# Designing a nanobody against an Adhaeribacter DUF465 domain-containing protein

Target sequence: MDKHAKLKELREHLAAFEEETQENNREVAAICQRMLDGKVYGDEANVISQKNSRLKSLEELKIKKRREIKEVESSLQQPLFKS

Starting nanobody, numbered sequentially along the chain: QVQLQESGGGLVQAGGSLRLSCAASGGRFSAYAVAWFRQAPGKAREFAAGISSDGGSTDYEDSVKGRFTISRDNAKNTMYLQMNSLKPEDTAVYYCAADFSPDDDEEPRNVPYYYWGKGTQVTVSS

Backbone model:
């Protein structure tokens, strides 16, 4: 796989991680707001715990993917002049 | 969030064939490894077949190798399981599962699948 195609794939994966992170953050915020408003249905703590665990896993994936992207980008920016 | 919907289950005679489909909605299907798990009555759920996000790696339980073929169509957000030469022992609920692989070289059977469908029943009569 050429480096440009690899970079596109890596960026698509990172975007997927970021989209799920945003969606999970919105859902946690919505649950927290409902609890502050007194609209409690009984499973909120378990749902928040599961989403927080998922958010931690997503953060680890994003860190790894950003490193992979940086490595490929650096390999594409080799000096123009050679001895 | 990703939602997974299985279809194609049913009743079939031993020696017959079925094709299961798993349609994904939400998320970016092309970024996920996907797999089929199955659960026979009274048994633990077990891995049957899996496929990497780009389709380059496939993985099968020994008891289904040569009879089952997993494939995916990322343009249609769908994964398939072609099941041939079905045996009564293949009777189970089949679940579609999806998640990001923890590493690029992780085998599909080792992915800690987060998203699950509700399952589709496959019954193989003798």
């Amino acid at each position: 796989m050429d480096k440009h195609a690899k970079l596109k794939e890596l960026r698509e994966h990172l975007a997927a991680f970021e989209e799920e992170t945003q969606e999970n953050n919105r859902e946690v915020a919505a649950i927290c707001q409902r609890m502050l408003d007194g609209k409690v249905y009984g499973d909120e703590a378990n749902v928040i715990s599961q989403k927080n665990s998922r958010l931690k896993s997503l953060e680890e994936l994003k860190i790894k993917k950003r490193r992979e992207i940086k490595e490929v980008e650096s390999s594409l920016q080799q000096p123009l002049f050679k001895s | 969030q990703v939602q997974l919907q299985e279809s194609g289950g049913g009743l079939v005679q031993a020696g017959g064939s079925l094709r299961l489909s798993c349609a994904a909605s939400g998320g970016r299907f092309s970024a996920y490894a996907v797999a089929w798990f199955r659960q026979a009555p009274g048994k633990a759920r077990e891995f049957a077949a899996g496929i990497s996000s780009d389709g380059g790696s496939t993985d099968y339980e020994d008891s289904v190798k040569g009879r089952f073929t997993i494939s995916r169509d990322n343009a249609k957000n769908t994964m398939y399981l072609q099941m041939n030469s079905l045996k009564p022992e293949d009777t189970a609920v089949y679940y579609c599962a999806a998640d990001f692989s923890p590493d690029d070289d992780e085998e599909p059977r080792n992915v800690p699948y987060y998203y699950w469908g509700k399952g589709t029943q496959v019954t193989v009569s003798s």

Every structure and binding verdict here comes from computation rather than experiment.

## The CDR loops and the target's helices

Round 1 tries S30K+D99Q+P102Y. The binder's D99 forms a salt bridge with target R54, while its S30 grazes target H13 and its P102 grazes target L61 and K64. How would this variant fare against the starting design, our first incumbent?

Prediction: Likely far worse. No reliable binding pose emerges. Losing the salt bridge may contribute, but the three mutations cannot be separated.

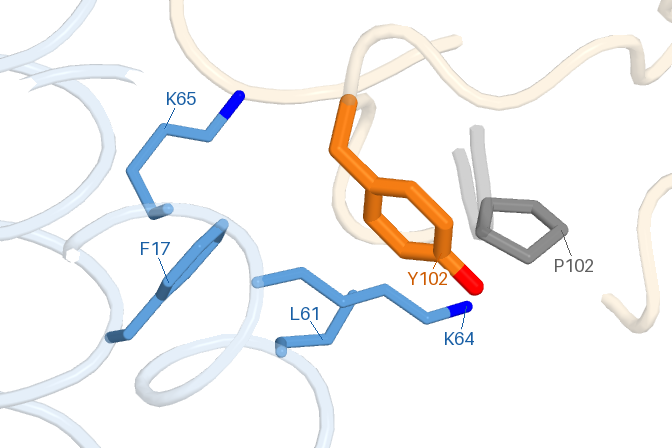
P102Y overlaid on the earlier pose near target L61 and K64, with the old side chain gray, the new orange and the target blue. Only one of the repeated predictions is pictured each time, with dashes for its possible hydrogen bonds; some don't hold up in repeat predictions, and the text doesn't count them.

Round 2 is A31R+Y115N. Binder A31 rests against target H13, and binder Y115 lies against target E20 and hydrogen-bonds to it. Is it fair to say this variant outperforms the incumbent?

Prediction: No, it falls far short. Its placement is uncertain. Arginine may crowd a spot that suits alanine, and asparagine lacks tyrosine's reach.

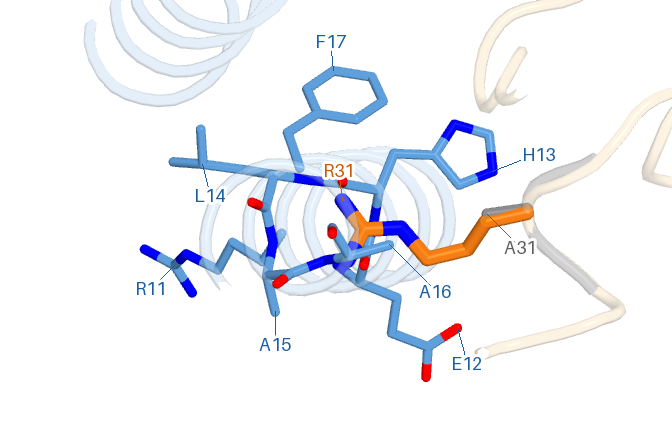
A31R overlaid on the earlier pose near target H13.

Round 3 brings S53T+Y114L. Binder S53 brushes target H13, and binder Y114 leans on target R54. Might this variant bind more poorly?

Prediction: No, it should bind better, and it becomes the incumbent. Threonine sits more snugly against H13, perhaps through its extra methyl group, while leucine keeps the R54 contact. Elsewhere, binder R28 gains a salt bridge to target E12 and binder P102 a backbone hydrogen bond to target K64, though binder D104 loses its bridge to target K6. Neither mutation can claim the gain alone.

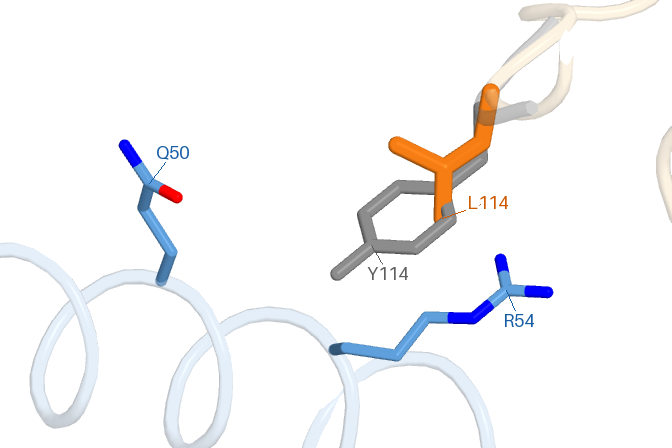
Y114L beside target Q50 and R54.

Round 4 tries F100W+L114D. Binder F100 nestles among target A16, F17, E20, L58 and L61, and binder L114 meets target R54. Is this a stronger or a weaker candidate?

Prediction: Much weaker, it seems, with no convincing pose. Tryptophan may be too bulky for this largely hydrophobic patch, and aspartate, although opposite in charge to R54, gives up leucine's nonpolar surface.

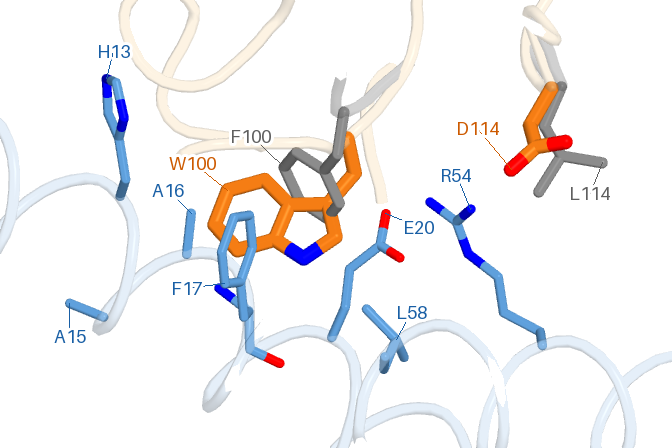
F100W+L114D overlaid on the earlier pose near target F17, E20 and R54.

Round 5 is S30R+T53S+S101P. On the binder, S30 skims target E12 and H13, T53 presses on H13, and S101 skims target L61. Do these mutations reduce affinity?

Prediction: No, they leave it about as is, and the incumbent stays. Arginine settles against E12, serine eases off H13, and proline still only skims L61. A small gain and a small loss may cancel.

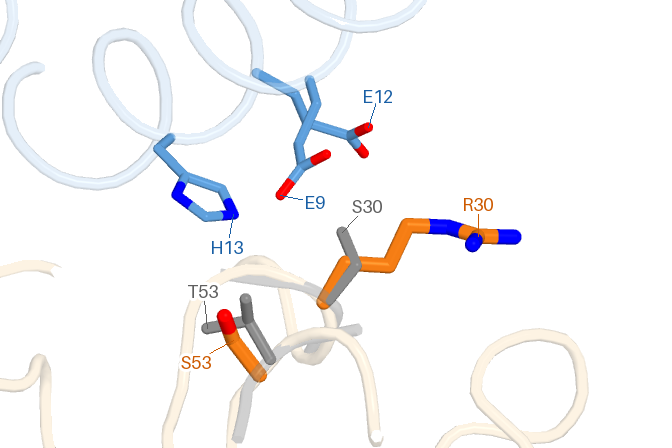
S30R+T53S beside target E9, E12 and H13.

## The charged rim and the hydrophobic centre

Round 6 brings D99I+D104R+Y115L. Binder D99 pairs with target R54, binder D104 pairs with target K65 close to target E68, and binder Y115 hydrogen-bonds to target E20. Is this a poorer binder than the incumbent?

Prediction: Yes, far poorer. The complex cannot be modelled with confidence, plausibly because both salt-bridging acids go and a positive charge arrives beside K65.

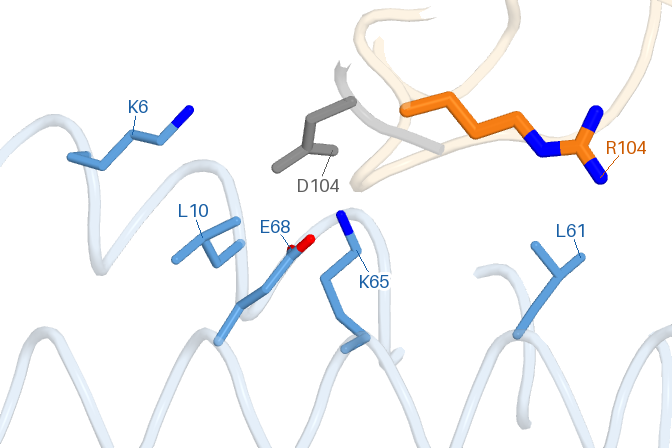
D104R overlaid on the earlier pose near target K6, K65 and E68.

Round 7 tries A31S+D54H+D104M. Binder A31 touches target H13, binder D54 sits near the like-charged target E9, and binder D104 bridges to target K65. How would it compare with the incumbent?

Prediction: Likely far worse, without a dependable pose. Any relief of repulsion at E9 may be outweighed by methionine's inability to form a salt bridge.

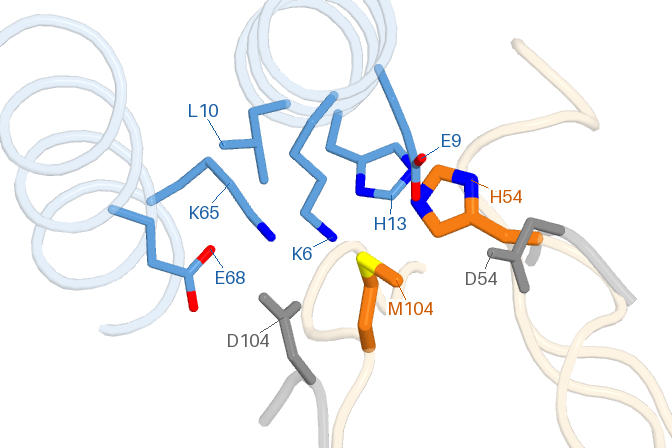
D54H+D104M overlaid on the earlier pose near target E9 and K65.

Round 8 is S30R+D54S+F100Y. Binder S30 grazes target E12 and H13, binder D54 lies near target E9, and binder F100 fills the hydrophobic patch. Can we say it beats the incumbent?

Prediction: No, it underperforms badly. Arginine only grazes the target, and serine makes no lasting contact. Tyrosine hydrogen-bonds to target E20 and the target A16 backbone, but binder Q1 loses contacts with target E20, E23 and E27. Accommodating the hydroxyl may shift the binder, so new hydrogen bonds need not bring a gain.

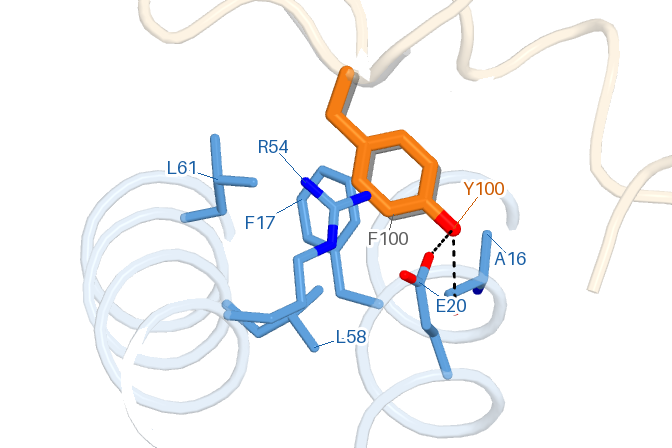
F100Y among target A16, F17, E20, L58 and L61.

## CDR2 and the middle of CDR3

Round 9 brings G56R+S101P+P102E. Binder G56 has no stable target contact, binder S101 brushes target L61, and binder P102 makes a backbone hydrogen bond to target K64. Should we expect poorer binding?

Prediction: No, it should bind better, and all three mutations join the incumbent. Arginine stays clear of the target, the new proline brushes L61, and glutamate brushes L61 and K64 without the hydrogen bond. Binder D104 regains its bridge to target K6, while approaching the like-charged target E9. Direct contacts explain little; moving the proline may reshape the loop.

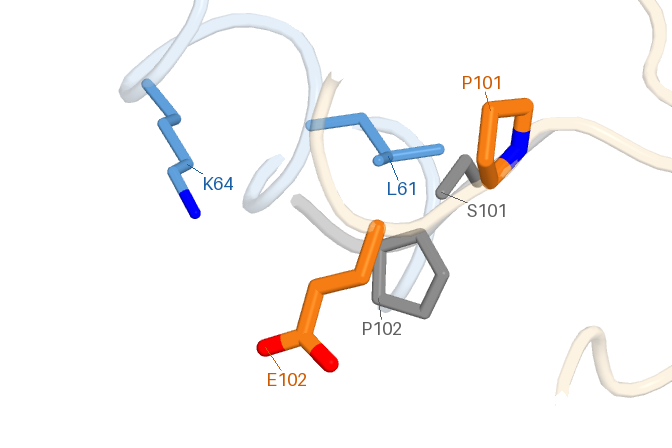
S101P+P102E beside target L61 and K64.

Round 10 tries S30R+T53S+E106W. Binder S30 and T53 lightly touch target H13, with S30 also near target E12, while binder E106 has no steady partner on the target. Stronger candidate or weaker?

Prediction: Much weaker, it seems. Contacts at the mutated positions hardly change, yet binder D104 loses its bridges to target K6 and K65. S30R+T53S was tolerated in round 5, so E106W may be disturbing CDR3, although the background differs.

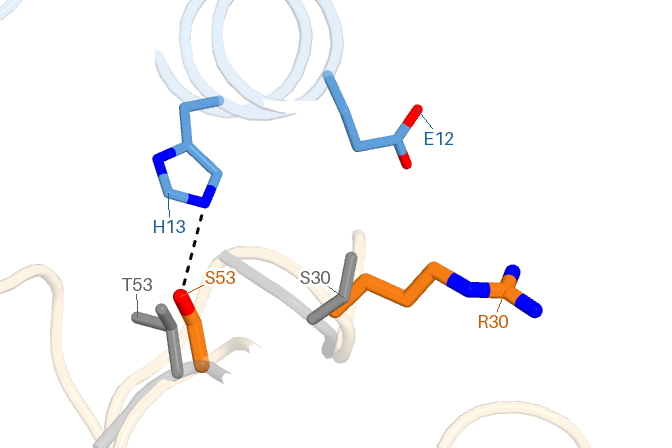
S30R+T53S beside target E12 and H13.

## CDR1 and the acidic helix face

Round 11 is R28Y+Y32R+T53R. Binder R28 bridges to target E12 and E19, binder Y32 hydrogen-bonds to target E20, and binder T53 skims target H13. Does this set lower affinity?

Prediction: Yes, sharply. The new tyrosine hydrogen-bonds to E19 but cannot replace the salt bridges, and binder R32 finds no stable contact. Binder R53 hydrogen-bonds to H13 but approaches the positive target K65, which loses its bridge to binder D104. Positive charge appears to help only where it is well placed.

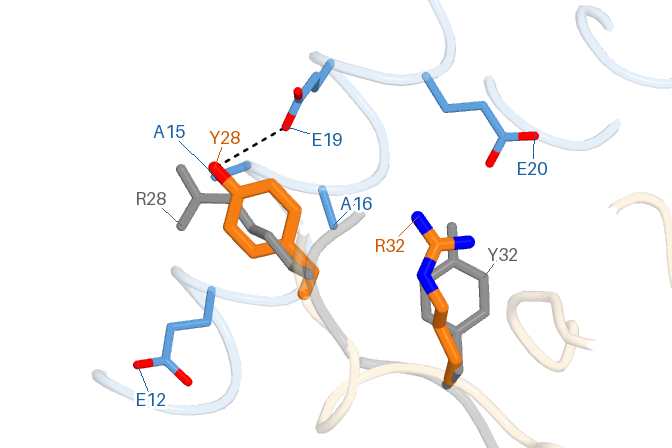
R28Y+Y32R beside target E12, E19 and E20.

## CDR3 and its neighbours

Round 12 brings E102R+L114Q. Binder E102 grazes target L61 and K64, and binder L114 rests on target R54. Is this a poorer binder than the incumbent?

Prediction: No, a roughly equivalent one, and the incumbent stays. Arginine makes a backbone hydrogen bond to K64, while glutamine only grazes R54. The tolerated reversal suggests that charge at binder position 102 matters little.

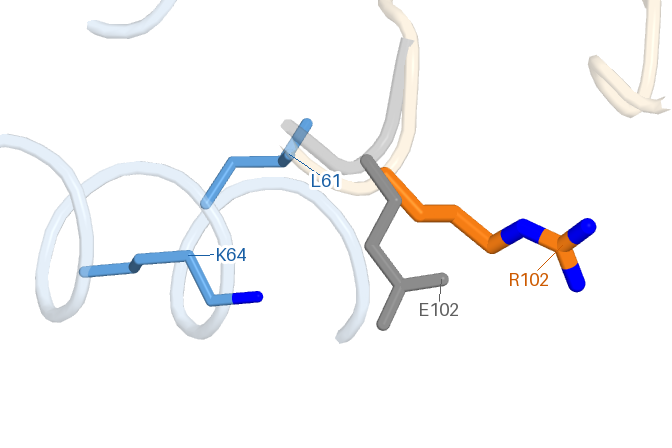
E102R beside target L61 and K64.

Round 13 tries D99E+L114N+Y115F. Binder D99 bridges to target R54, binder L114 leans on it, and binder Y115 hydrogen-bonds to target E20. How would this variant fare?

Prediction: Likely on par, so it is not kept. Glutamate preserves the bridge, asparagine scarcely reaches R54, and phenylalanine leaves E20 to lie against R54. Retaining an acid and an aromatic ring may be enough here.

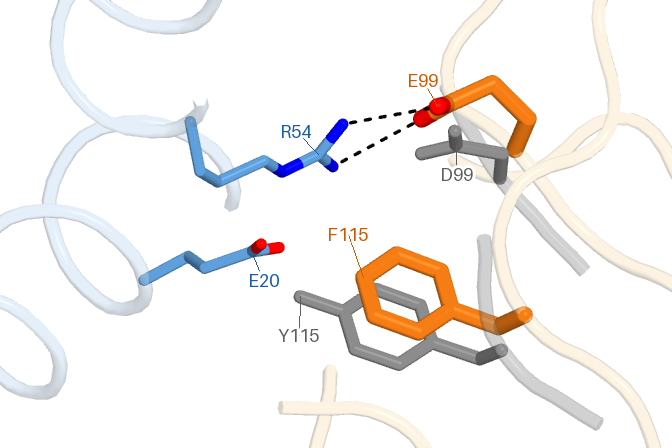
D99E+Y115F beside target E20 and R54.

Round 14 is F100L+E102F. Binder F100 spans target A16, F17, E20, L58 and L61, while binder E102 skims target L61 and K64. Does this variant outperform the incumbent?

Prediction: No, it underperforms. Leucine keeps only F17 and E20, and the new phenylalanine covers target R54, S57, L58 and L61. Binder D103 and D104 lose their respective bridges to target K64 and K6, suggesting that relocating the ring pulls the loop out of register.

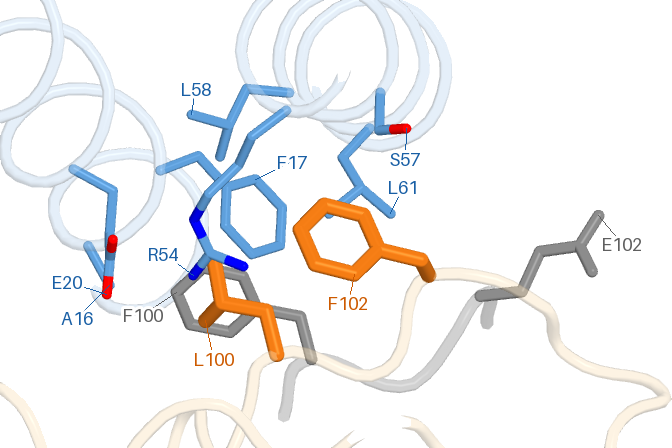
F100L+E102F among target F17, E20, R54, L58 and L61.

Round 15 brings A31R+F100K+P101L. Binder A31 sits against target H13, binder F100 occupies the hydrophobic patch, and binder P101 brushes target L61. Might binding suffer?

Prediction: Yes, far poorer binding is expected, and no trustworthy pose appears. Burying lysine's charge among nonpolar residues is probably costly, and A31R also featured in round 2's steep drop.

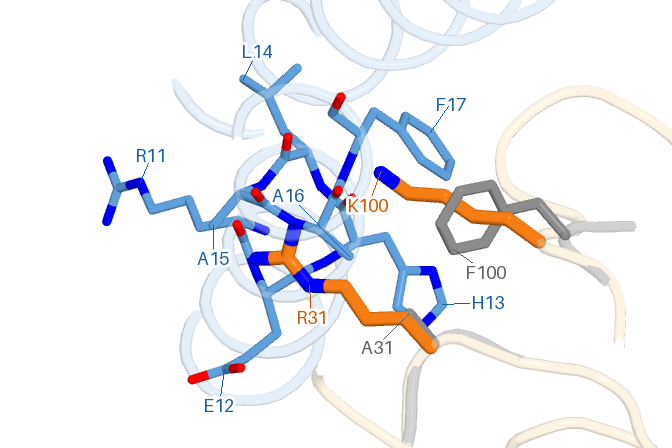
A31R+F100K overlaid on the earlier pose near target H13, A16 and F17.

Round 16 tries Y32N+D104N. Binder Y32 hydrogen-bonds to target E20, and binder D104 bridges to target K6 and K65, near target E9 and E68. Would this be a stronger or a weaker candidate?

Prediction: Far weaker, it seems, with the pose unresolved. One asparagine is probably too short to reach E20, and the other keeps aspartate's shape without the charge that attracts the lysines.

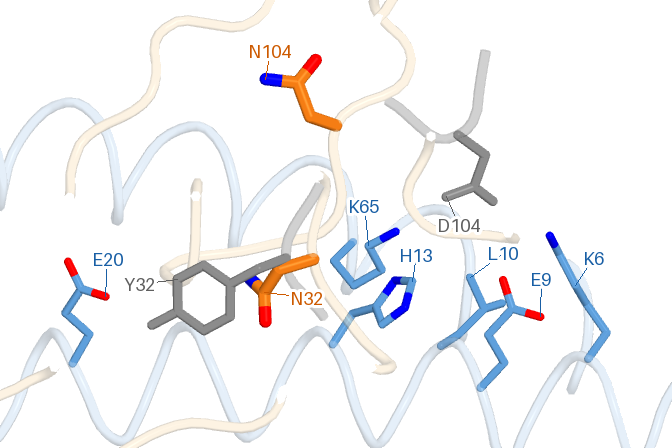
Y32N+D104N overlaid on the earlier pose near target K6, E20 and K65.

Round 17 is T53S+L114N. Binder T53 lightly touches target H13, and binder L114 lies against target R54. Does the pair reduce affinity?

Prediction: Yes, it does. Serine still grazes H13, while asparagine loosens the R54 contact. L114N was tolerated in round 13, perhaps because binder F115 covered R54 there, though T53S may share the cost here.

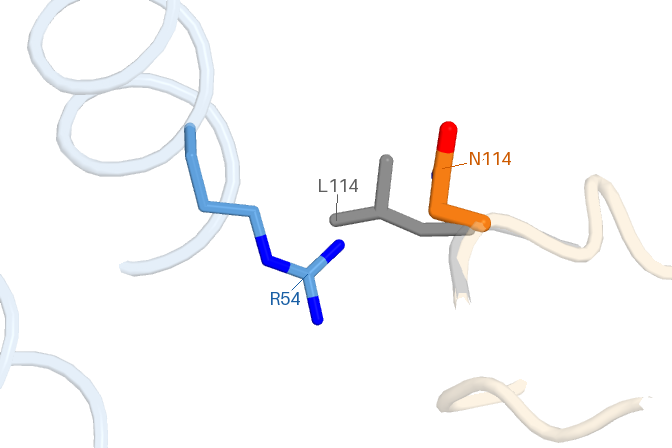
L114N beside target R54.

## The whole interface

The best design is round 9's, carrying S53T+G56R+S101P+P102E+Y114L. It is predicted to bind far better than the start, with moderate confidence in the modelled interface.

Final sequence: QVQLQESGGGLVQAGGSLRLSCAASGGRFSAYAVAWFRQAPGKAREFAAGISTDGRSTDYEDSVKGRFTISRDNAKNTMYLQMNSLKPEDTAVYYCAADFPEDDDEEPRNVPYLYWGKGTQVTVSS

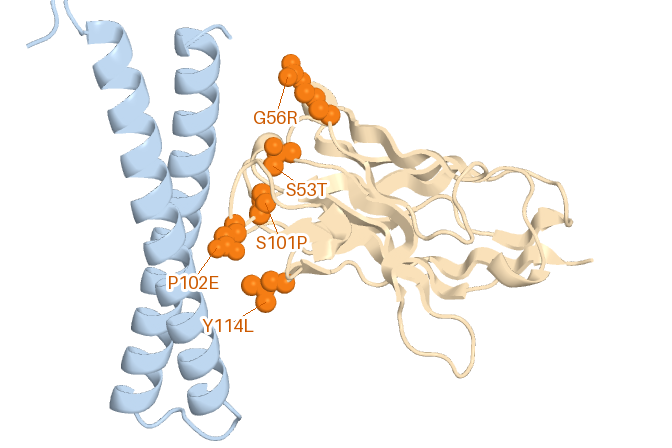
The final complex, with the target pale blue, the binder pale orange and side chains changed from the start as orange spheres.

What, then, does this target want? The predictions favor phenylalanine at binder position 100, in the patch around target F17, L58 and L61. Around it they favor complementary charges on the binder: R28 for target E12 and E19, an acid at 99 for target R54, D103 for target K64, and D104 for target K6 and K65.

They also favor the binder's small A31 and T53 near target H13, its Y32 for target E20, a ring at its position 115, and nonpolar contact with target R54, as from binder L114. Binder position 102 is more forgiving.

Judging from mutations that always came in groups, the predictions argue against replacing the binder's F100, removing the negative charge at 99 or 104, losing Y32, or adding bulk at 31.